# Binder substitutions at a helical face of a GPP34 family phosphoprotein

The starting design is a 66-residue minibinder whose three helices sit against a GPP34 family phosphoprotein from Streptomyces, possibly represented here by a single domain.

Target sequence: MSEPRSSTSPRILGIYLNDHLAGATAGTQLARRTAREHRQAPFGGDLEDLAVQIMEDRQALLTVMADLEVPVRRYKVYGGWLGEKAGRLKPNGRLRRRSGLSTVLELESLRIGVEGKALLWHSLLAAAGEDPRLDPDRLTELLDRARRQRATLASLHETAATTMFSPGRTEPREAVVGT

Starting design: MTKEQKFYVSVLRYILSLPENSEEKDSEGNKALRKLLRFLIKQVKKGNEEAIQIAREAYGFILENQ

Predicted structure:
Amino acid sequence: MSEPRSSTSPRILGIYLNDHLAGATAGTQLARRTAREHRQAPFGGDLEDLAVQIMEDRQALLTVMADLEVPVRRYKVYGGWLGEKAGRLKPNGRLRRRSGLSTVLELESLRIGVEGKALLWHSLLAAAGEDPRLDPDRLTELLDRARRQRATLASLHETAATTMFSPGRTEPREAVVGT
Amino acid sequence: MTKEQKFYVSVLRYILSLPENSEEKDSEGNKALRKLLRFLIKQVKKGNEEAIQIAREAYGFILENQ
């Protein structure tokens, strides 16, 4: 009896992992920028730790892709990177100004990215029972870390949103928030 | 164009020339990326300093991820 394995085709797996890599690339750049912008805030250390972890998780994805023999598509990597940078420009090419709303939206974007990463690890962990190239202990560690990152970002988002909506808060002039 | 502008146009054109998976060539994501690259090239040619800085950072990123 020939039983075809019910598995994701190599093409579909390649698209899936490379789409997540594009997101991880954009997310790494956003996390680094957000941490840099808030170095002096009480939560600046949390953002720095998140940026390091998110960068490490992107490297972990690259390792998984190598183990599965899934080639990296450079246009996805550069696309993710460029997409994050292009969000800083208006359609006329001028730089968007920062505001207190920018911080809230950046934390929202980071949390959405971490949710996608958690789904990625969960999907790979589910596949690990049938593919020995996937390390279930490592994938469990990555999933747990993503869940903690999500919790940290939710807490930071709540703080940022509360600060933004506080009565009596006044922005200095046309300030660029650059802490 | 200055020498710097010419160089960074060539960097963005390099990214634009990268091979795409033939099955994804006409995907909305790949179309959007090509449109973005053409926009950035136009802005660098105009001397848009933010576009030039984006291209400079892209060059550094390419070197890290060869």
């Amino acid at each position: 009896m020939s039983e075809p394995r019910s598995s994701t085709s190599p093409r579909i797996l390649g698209i899936y992992l490379n789409d997540h890599l594009a997101g991880a690339t954009a997310g790494t750049q956003l996390a680094r920028r957000t941490a840099r912008e808030h170095r002096q805030a009480p939560f600046g250390g949390d953002l720095e730790d998140l940026a390091v972890q998110i960068m490490e998780d992107r490297q972990a994805l690259l390792t998984v892709m190598a183990d599965l023999e899934v080639p990296v598509r450079r246009y996805k990597v550069y696309g993710g990177w460029l997409g994050e940078k292009a969000g800083r420009l208006k359609p006329n090419g001028r730089l968007r100004r920062r505001s207190g709303l920018s911080t809230v939206l950046e934390l929202e974007s980071l949390r959405i990215g971490v949710e996608g990463k958690a789904l990625l690890w969960h999907s790979l962990l589910a596949a690990a029972g049938e593919d020995p190239r996937l390390d279930p202990d490592r994938l469990t560690e990555l999933l747990d870390r993503a869940r903690r990152q999500r919790a940290t970002l939710a807490s930071l988002h709540e703080t940022a949103a509360t600060t933004m909506f506080s009565p009596g808060r006044t922005e200095p002039r046309e300030a660029v928030v650059g802490t | 164009m200055t020498k710097e502008q010419k160089f960074y146009v060539s960097v963005l054109r390099y990214i634009l020339s990268l091979p795409e998976n033939s099955e994804e060539k006409d995907s909305e994501g790949n179309k959007a990326l090509r449109k973005l690259l053409r926009f950035l090239i136009k802005q660098v040619k105009k001397g848009n300093e933010e576009a030039i800085q984006i291209a400079r950072e892209a060059y550094g990123f390419i070197l890290e991820n060869q």

The binder gathers around the target helix bearing Tyr75, Tyr78, Trp81 and Leu82. Its helix 1 contributes Ile15 and Leu18, helix 2 adds Leu33, Leu36 and Leu37, and helix 3 lies alongside from Glu50 to Ile62.

No experiment stands behind these structures or binding outcomes; all are computed predictions. Each design is made from, and compared with, the best so far, called the template. Residues belong to the binder unless identified as the target's.

## Helix 3 and the polar rim

The predicted effect of E24M/E57I is to weaken binding. In the template, Glu24 grazes target Tyr75, while Glu57 rests on target Trp81 and forms a salt bridge with target Lys85. The new design cannot be placed reliably, and neither substitution can be singled out.

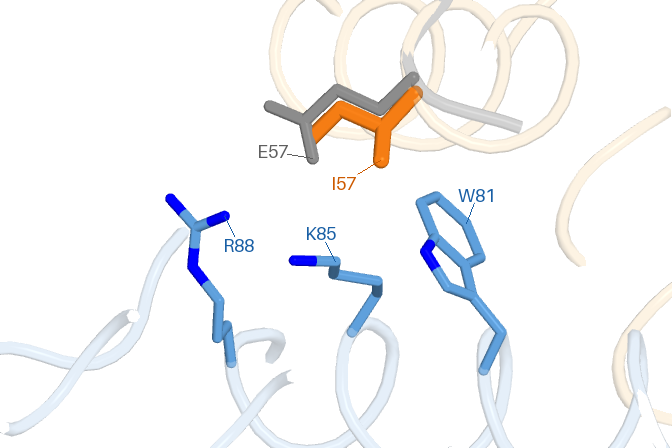
E57I is overlaid on the template's pose near target Trp81, Lys85 and Arg88, with the old side chain gray, the new one orange and target residues blue. These views use one predicted model apiece and draw its polar contacts as dashes; a bond that most other predictions lack is treated as absent in the text.

It would seem that E50T leaves predicted affinity about where it was. Threonine keeps the glutamate's contact with target Leu95 and adds target Leu89, while Glu57 loses its salt bridge. These changes may offset each other, or each may matter little.

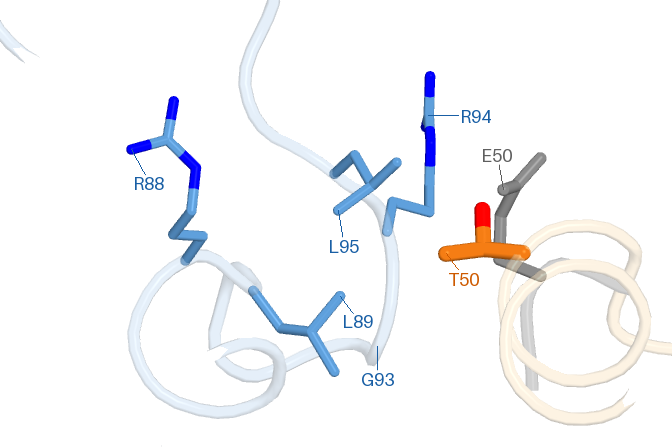
E50T is shown with target Arg88, Leu89, Gly93 and Leu95.

The binder with I54V/F61I is expected to bind less avidly than the template. Ile54 originally meets target Lys85 and Leu89, and Phe61 lies among target Thr25, Val77, Tyr78 and Trp81. Both replacements are smaller and might fill this surface less well, although the new binding mode is uncertain.

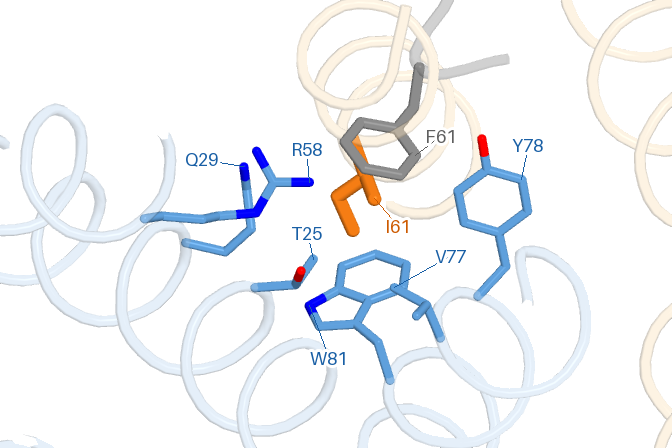
F61I is shown among target Thr25, Val77, Tyr78 and Trp81.

With E50G introduced, computed affinity holds roughly steady. Side-chain contact with target Leu95 gives way to a hydrogen bond between the glycine backbone and that of target Gly93. Since threonine is also tolerated, position 50 appears to depend little on its side chain.

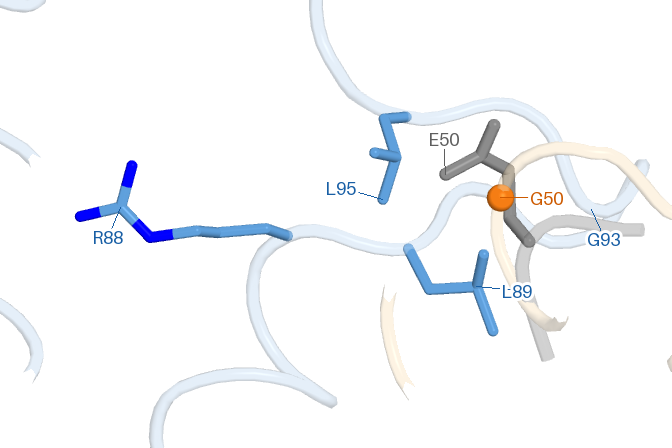
E50G is shown beside target Leu89, Gly93 and Leu95.

What N21K does to modelled binding is leave it essentially as is. Asn21, in helix 1, only brushes target Arg73 and Tyr75, and lysine finds no lasting partner, suggesting a peripheral position.

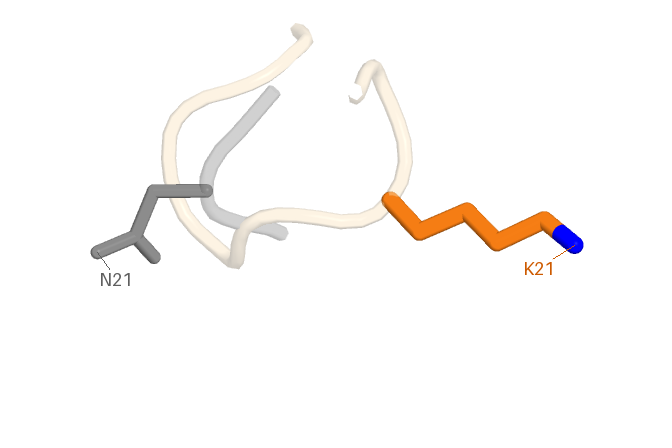
N21K is shown with the old binder overlaid on the new pose and no target residue close enough to draw.

A58L appears to leave predicted affinity far higher. Ala58, in helix 3, touches target Trp81, whereas leucine reaches target Leu82 as well. Elsewhere, Phe39 gains contact with target Gly93 and the Glu57 salt bridge disappears. The larger nonpolar side chain probably fills space that alanine leaves empty. This design becomes the template.

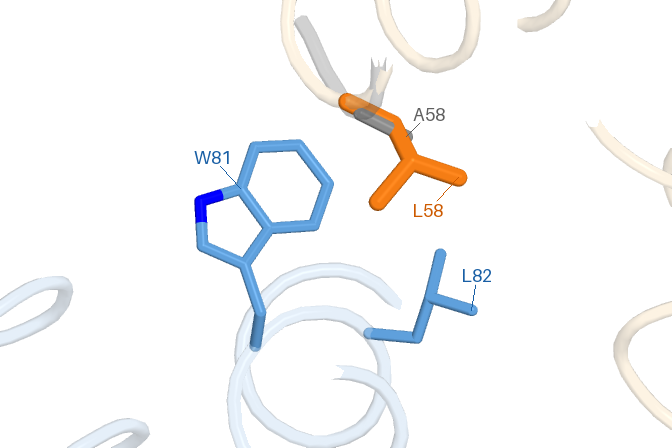
A58L is shown against target Trp81 and Leu82.

## Around target Tyr78 and Trp81

The design carrying N21R/F61L is predicted to bind far less avidly than the template. Before substitution, Asn21 skims target Tyr75 and Phe61 nestles against target Thr25, Val77, Tyr78 and Trp81; afterwards, no dependable placement emerges. Loss of the aromatic ring is the likelier cause, though the pairing leaves this unproven.

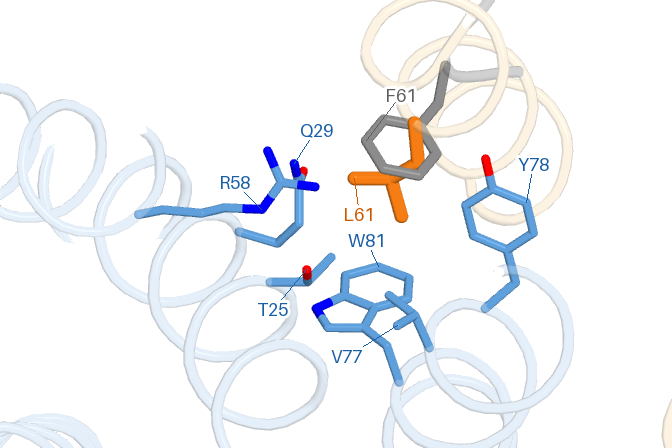
F61L is shown with target Thr25, Val77, Tyr78 and Trp81.

With I62T in helix 3, computed affinity falls steeply. Threonine still touches target Tyr78, as isoleucine does, while Leu18 loses target Tyr75 and Glu50 gains a salt bridge to target Arg88. A smaller, more polar side chain presumably covers the tyrosine ring less well, even though the contact persists.

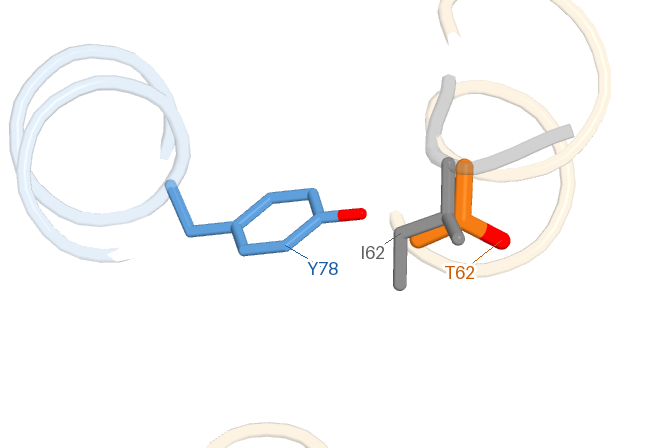
I62T is shown beside target Tyr78.

The modelled effect of Y14V/I54Y is to weaken binding greatly. In the template, Tyr14 of helix 1 hydrogen-bonds to target Arg74, and Ile54 fits against target Trp81, Lys85 and Leu89. Valine has no hydrogen-bonding side chain and tyrosine may crowd position 54, but the new complex is too uncertain to confirm either explanation.

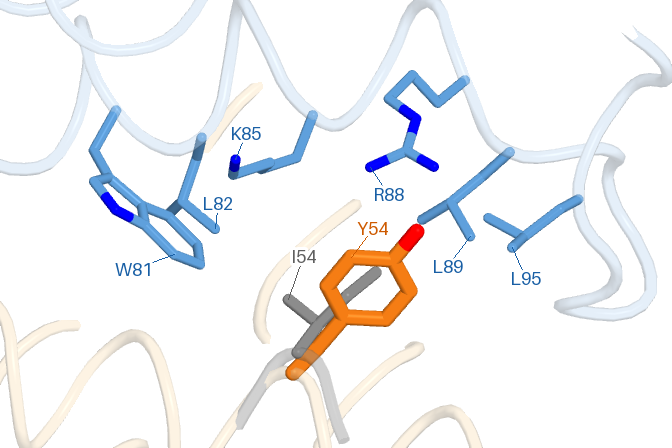
I54Y is shown near target Trp81, Lys85 and Leu89.

It would seem that L58H leaves predicted affinity far lower. Leucine lies against target Trp81 and Leu82, whereas the histidine design has no well-defined placement. Together with the alanine comparison, this suggests that added volume helps when it is aliphatic, and that a polar ring is costly to bury here.

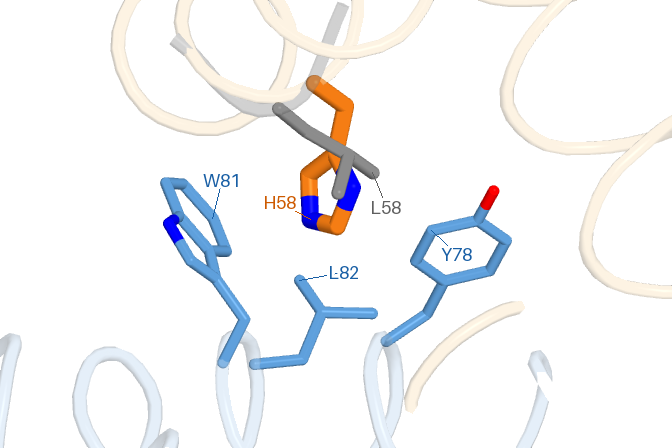
L58H is overlaid on the template's pose beside target Tyr78, Trp81 and Leu82.

## The target loop around Gly93

The binder with N48S is expected to bind about as avidly as the template. Asn48, in the loop before helix 3, hydrogen-bonds to the backbone of target Gly93, which the shorter serine scarcely reaches. Elsewhere, Glu24 gains contact with target Ile15. The hydrogen bond seems dispensable, but the template stays unchanged.

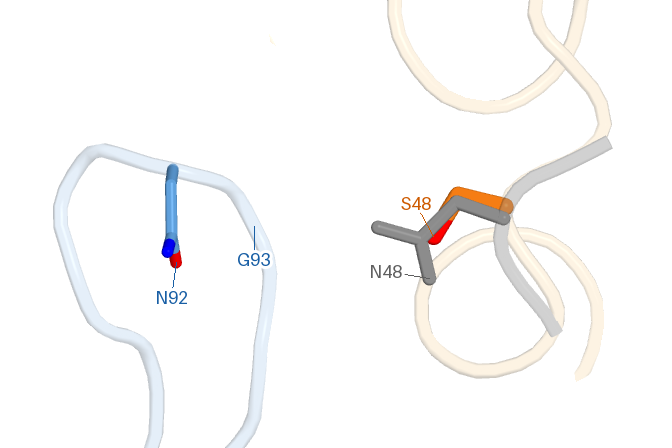
N48S is shown next to target Asn92 and Gly93.

Once F39N is introduced, predicted affinity falls. Phe39, in helix 2, leans on target Pro91 and Gly93, while asparagine makes no persistent contact. New contacts from Glu23 to target Arg11 and from Glu24 to target Ile15 apparently do not compensate for removing a broad nonpolar ring from this loop.

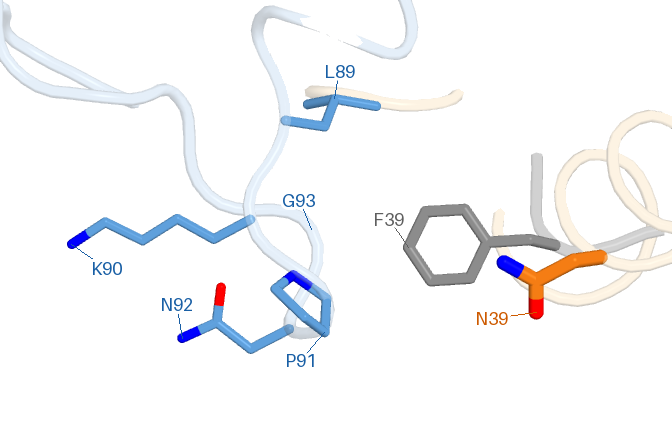
F39N is shown along target Leu89 to Gly93.

## Helix 1, its adjoining loop and the central face

What L18Y/Q43F does to computed binding is weaken it sharply. Leu18 meets target Arg74, Tyr75 and Tyr78, and tyrosine loses target Tyr75. Gln43 lightly touches target Asn92 and Gly93, while phenylalanine has no stable partner. The Tyr14 hydrogen bond also vanishes, and Phe39 trades target Gly93 for target Leu89. Bulk at position 18 may unseat helix 1, though Q43F could contribute.

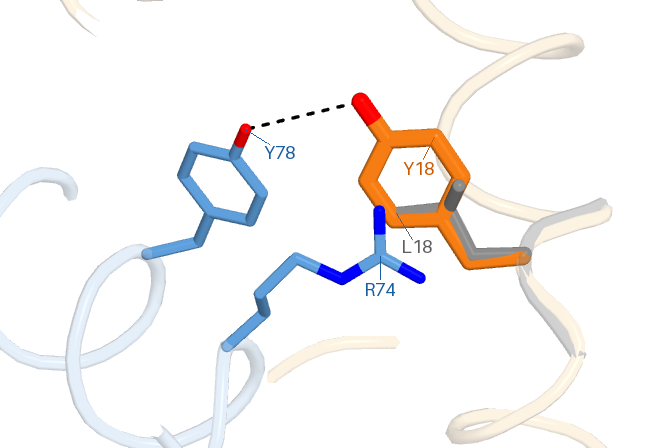
L18Y is shown near target Arg74 and Tyr78, with the old binder overlaid on the new pose.

L12Y/Q66P appears to leave predicted affinity higher. Neither original residue engages the target consistently; Tyr12 now brushes target Leu82, and the terminal Pro66 grazes target Arg74 and Tyr78. Asn65 gains a backbone hydrogen bond to target Tyr78, while Glu23 and Glu24 meet target Arg11 and Ile15, respectively. The benefit may be partly indirect and cannot be assigned to either substitution. Both pass into the template.

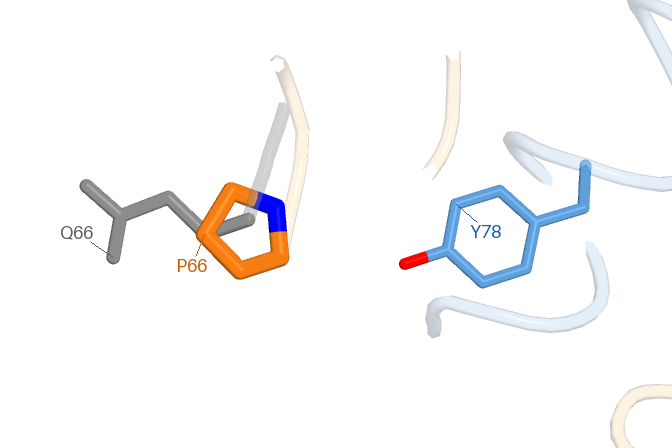
Q66P is shown beside target Tyr78.

The design with I15R/L37E is predicted to bind far less avidly than the template. Binder Ile15 originally covers target Tyr78, and Leu37 meets target Leu82. No trustworthy arrangement is found for the new design, but burying charges at either nonpolar site is plausibly unfavorable.

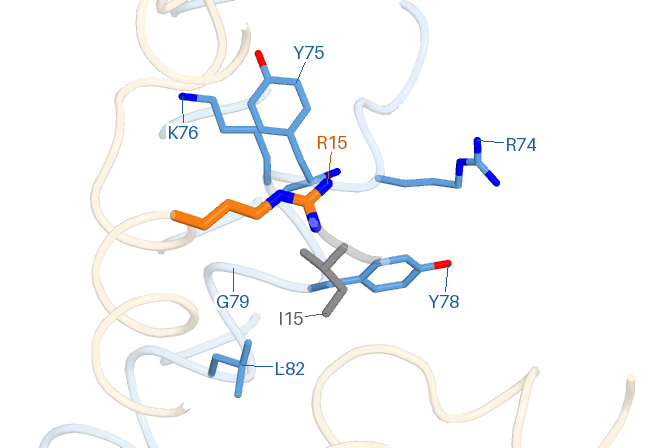
I15R is overlaid on the template's pose near target Arg74, Tyr75, Tyr78 and Leu82.

With P19A/E23D introduced, computed affinity rises. Ala19 settles against target Tyr75, which proline hardly reaches. In the loop, Asp23 keeps the glutamate's salt bridge to target Arg11 and adds one to target Arg73. Glu24 also pairs with target Arg73, and Ser22 hydrogen-bonds to target Tyr75. A better fit of the acidic loop to this basic patch may outweigh the contacts lost by Leu18, Glu20 and Leu58 with target Arg74, Tyr75 and Leu82, respectively. The pair is carried forward, its separate effects unresolved.

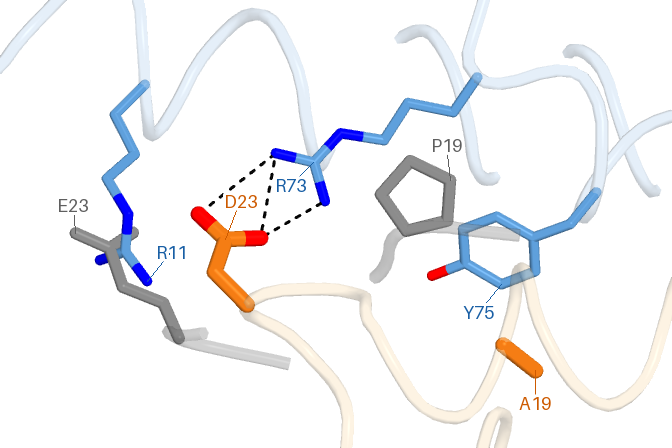
P19A/E23D is shown with target Arg11, Arg73 and Tyr75, with the old binder overlaid on the new pose.

The predicted effect of L33V/F61L is to weaken binding severely. Val33 retains the leucine's contacts with target Tyr75 and Gly79, while Leu61 keeps target Tyr78 and Trp81 but loses target Val77. Leu36 parts from target Ala86, and Glu24 and Asn30 replace Ser22 in hydrogen bonding to target Tyr75. Shorter side chains probably loosen the packing, although their individual shares are unknown.

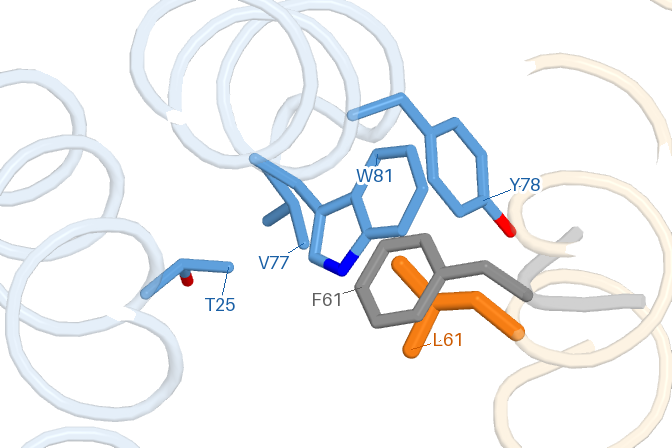
F61L is shown against target Thr25, Val77, Tyr78 and Trp81.

## The whole interface

The best design carries L12Y/P19A/E23D/A58L/Q66P and is predicted to bind far more strongly than the starting design, with a confidently modelled interface.

Its sequence: MTKEQKFYVSVYRYILSLAENSDEKDSEGNKALRKLLRFLIKQVKKGNEEAIQIARELYGFILENP

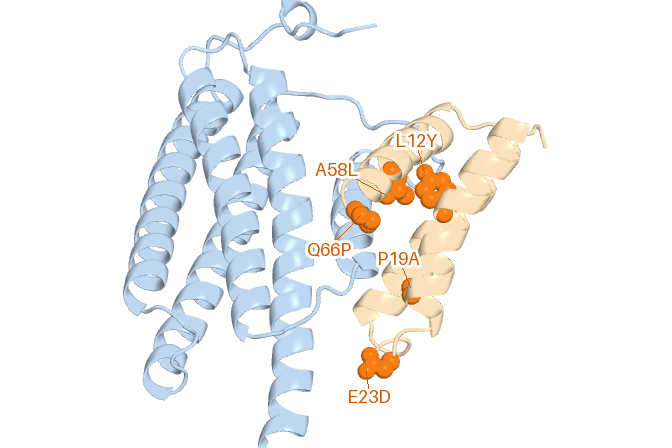
The final complex is shown with the target pale blue, the binder pale orange and side chains that differ from the start as orange spheres.

The predictions favor close nonpolar coverage of target Tyr75, Tyr78, Trp81 and Leu82, supplied by aliphatic side chains at binder positions 15, 18, 33, 37, 54, 58 and 62, with phenylalanines at 61 and, facing the target loop, at 39. Single substitutions support Leu58, Ile62 and Phe39 most directly. Every design replacing Phe61 fares worse, but each also carries another change.

At the rim, the predictions favor Ala19 together with Asp23, whose acidic loop faces target Arg11, Arg73 and Lys76, and Tyr12 together with Pro66. Positions 21, 48 and 50 tolerate the single substitutions examined. The changes to avoid, on this computed evidence, are polar or charged residues in the nonpolar face, shortening of its large side chains and, less certainly, tyrosine at 18 or 54.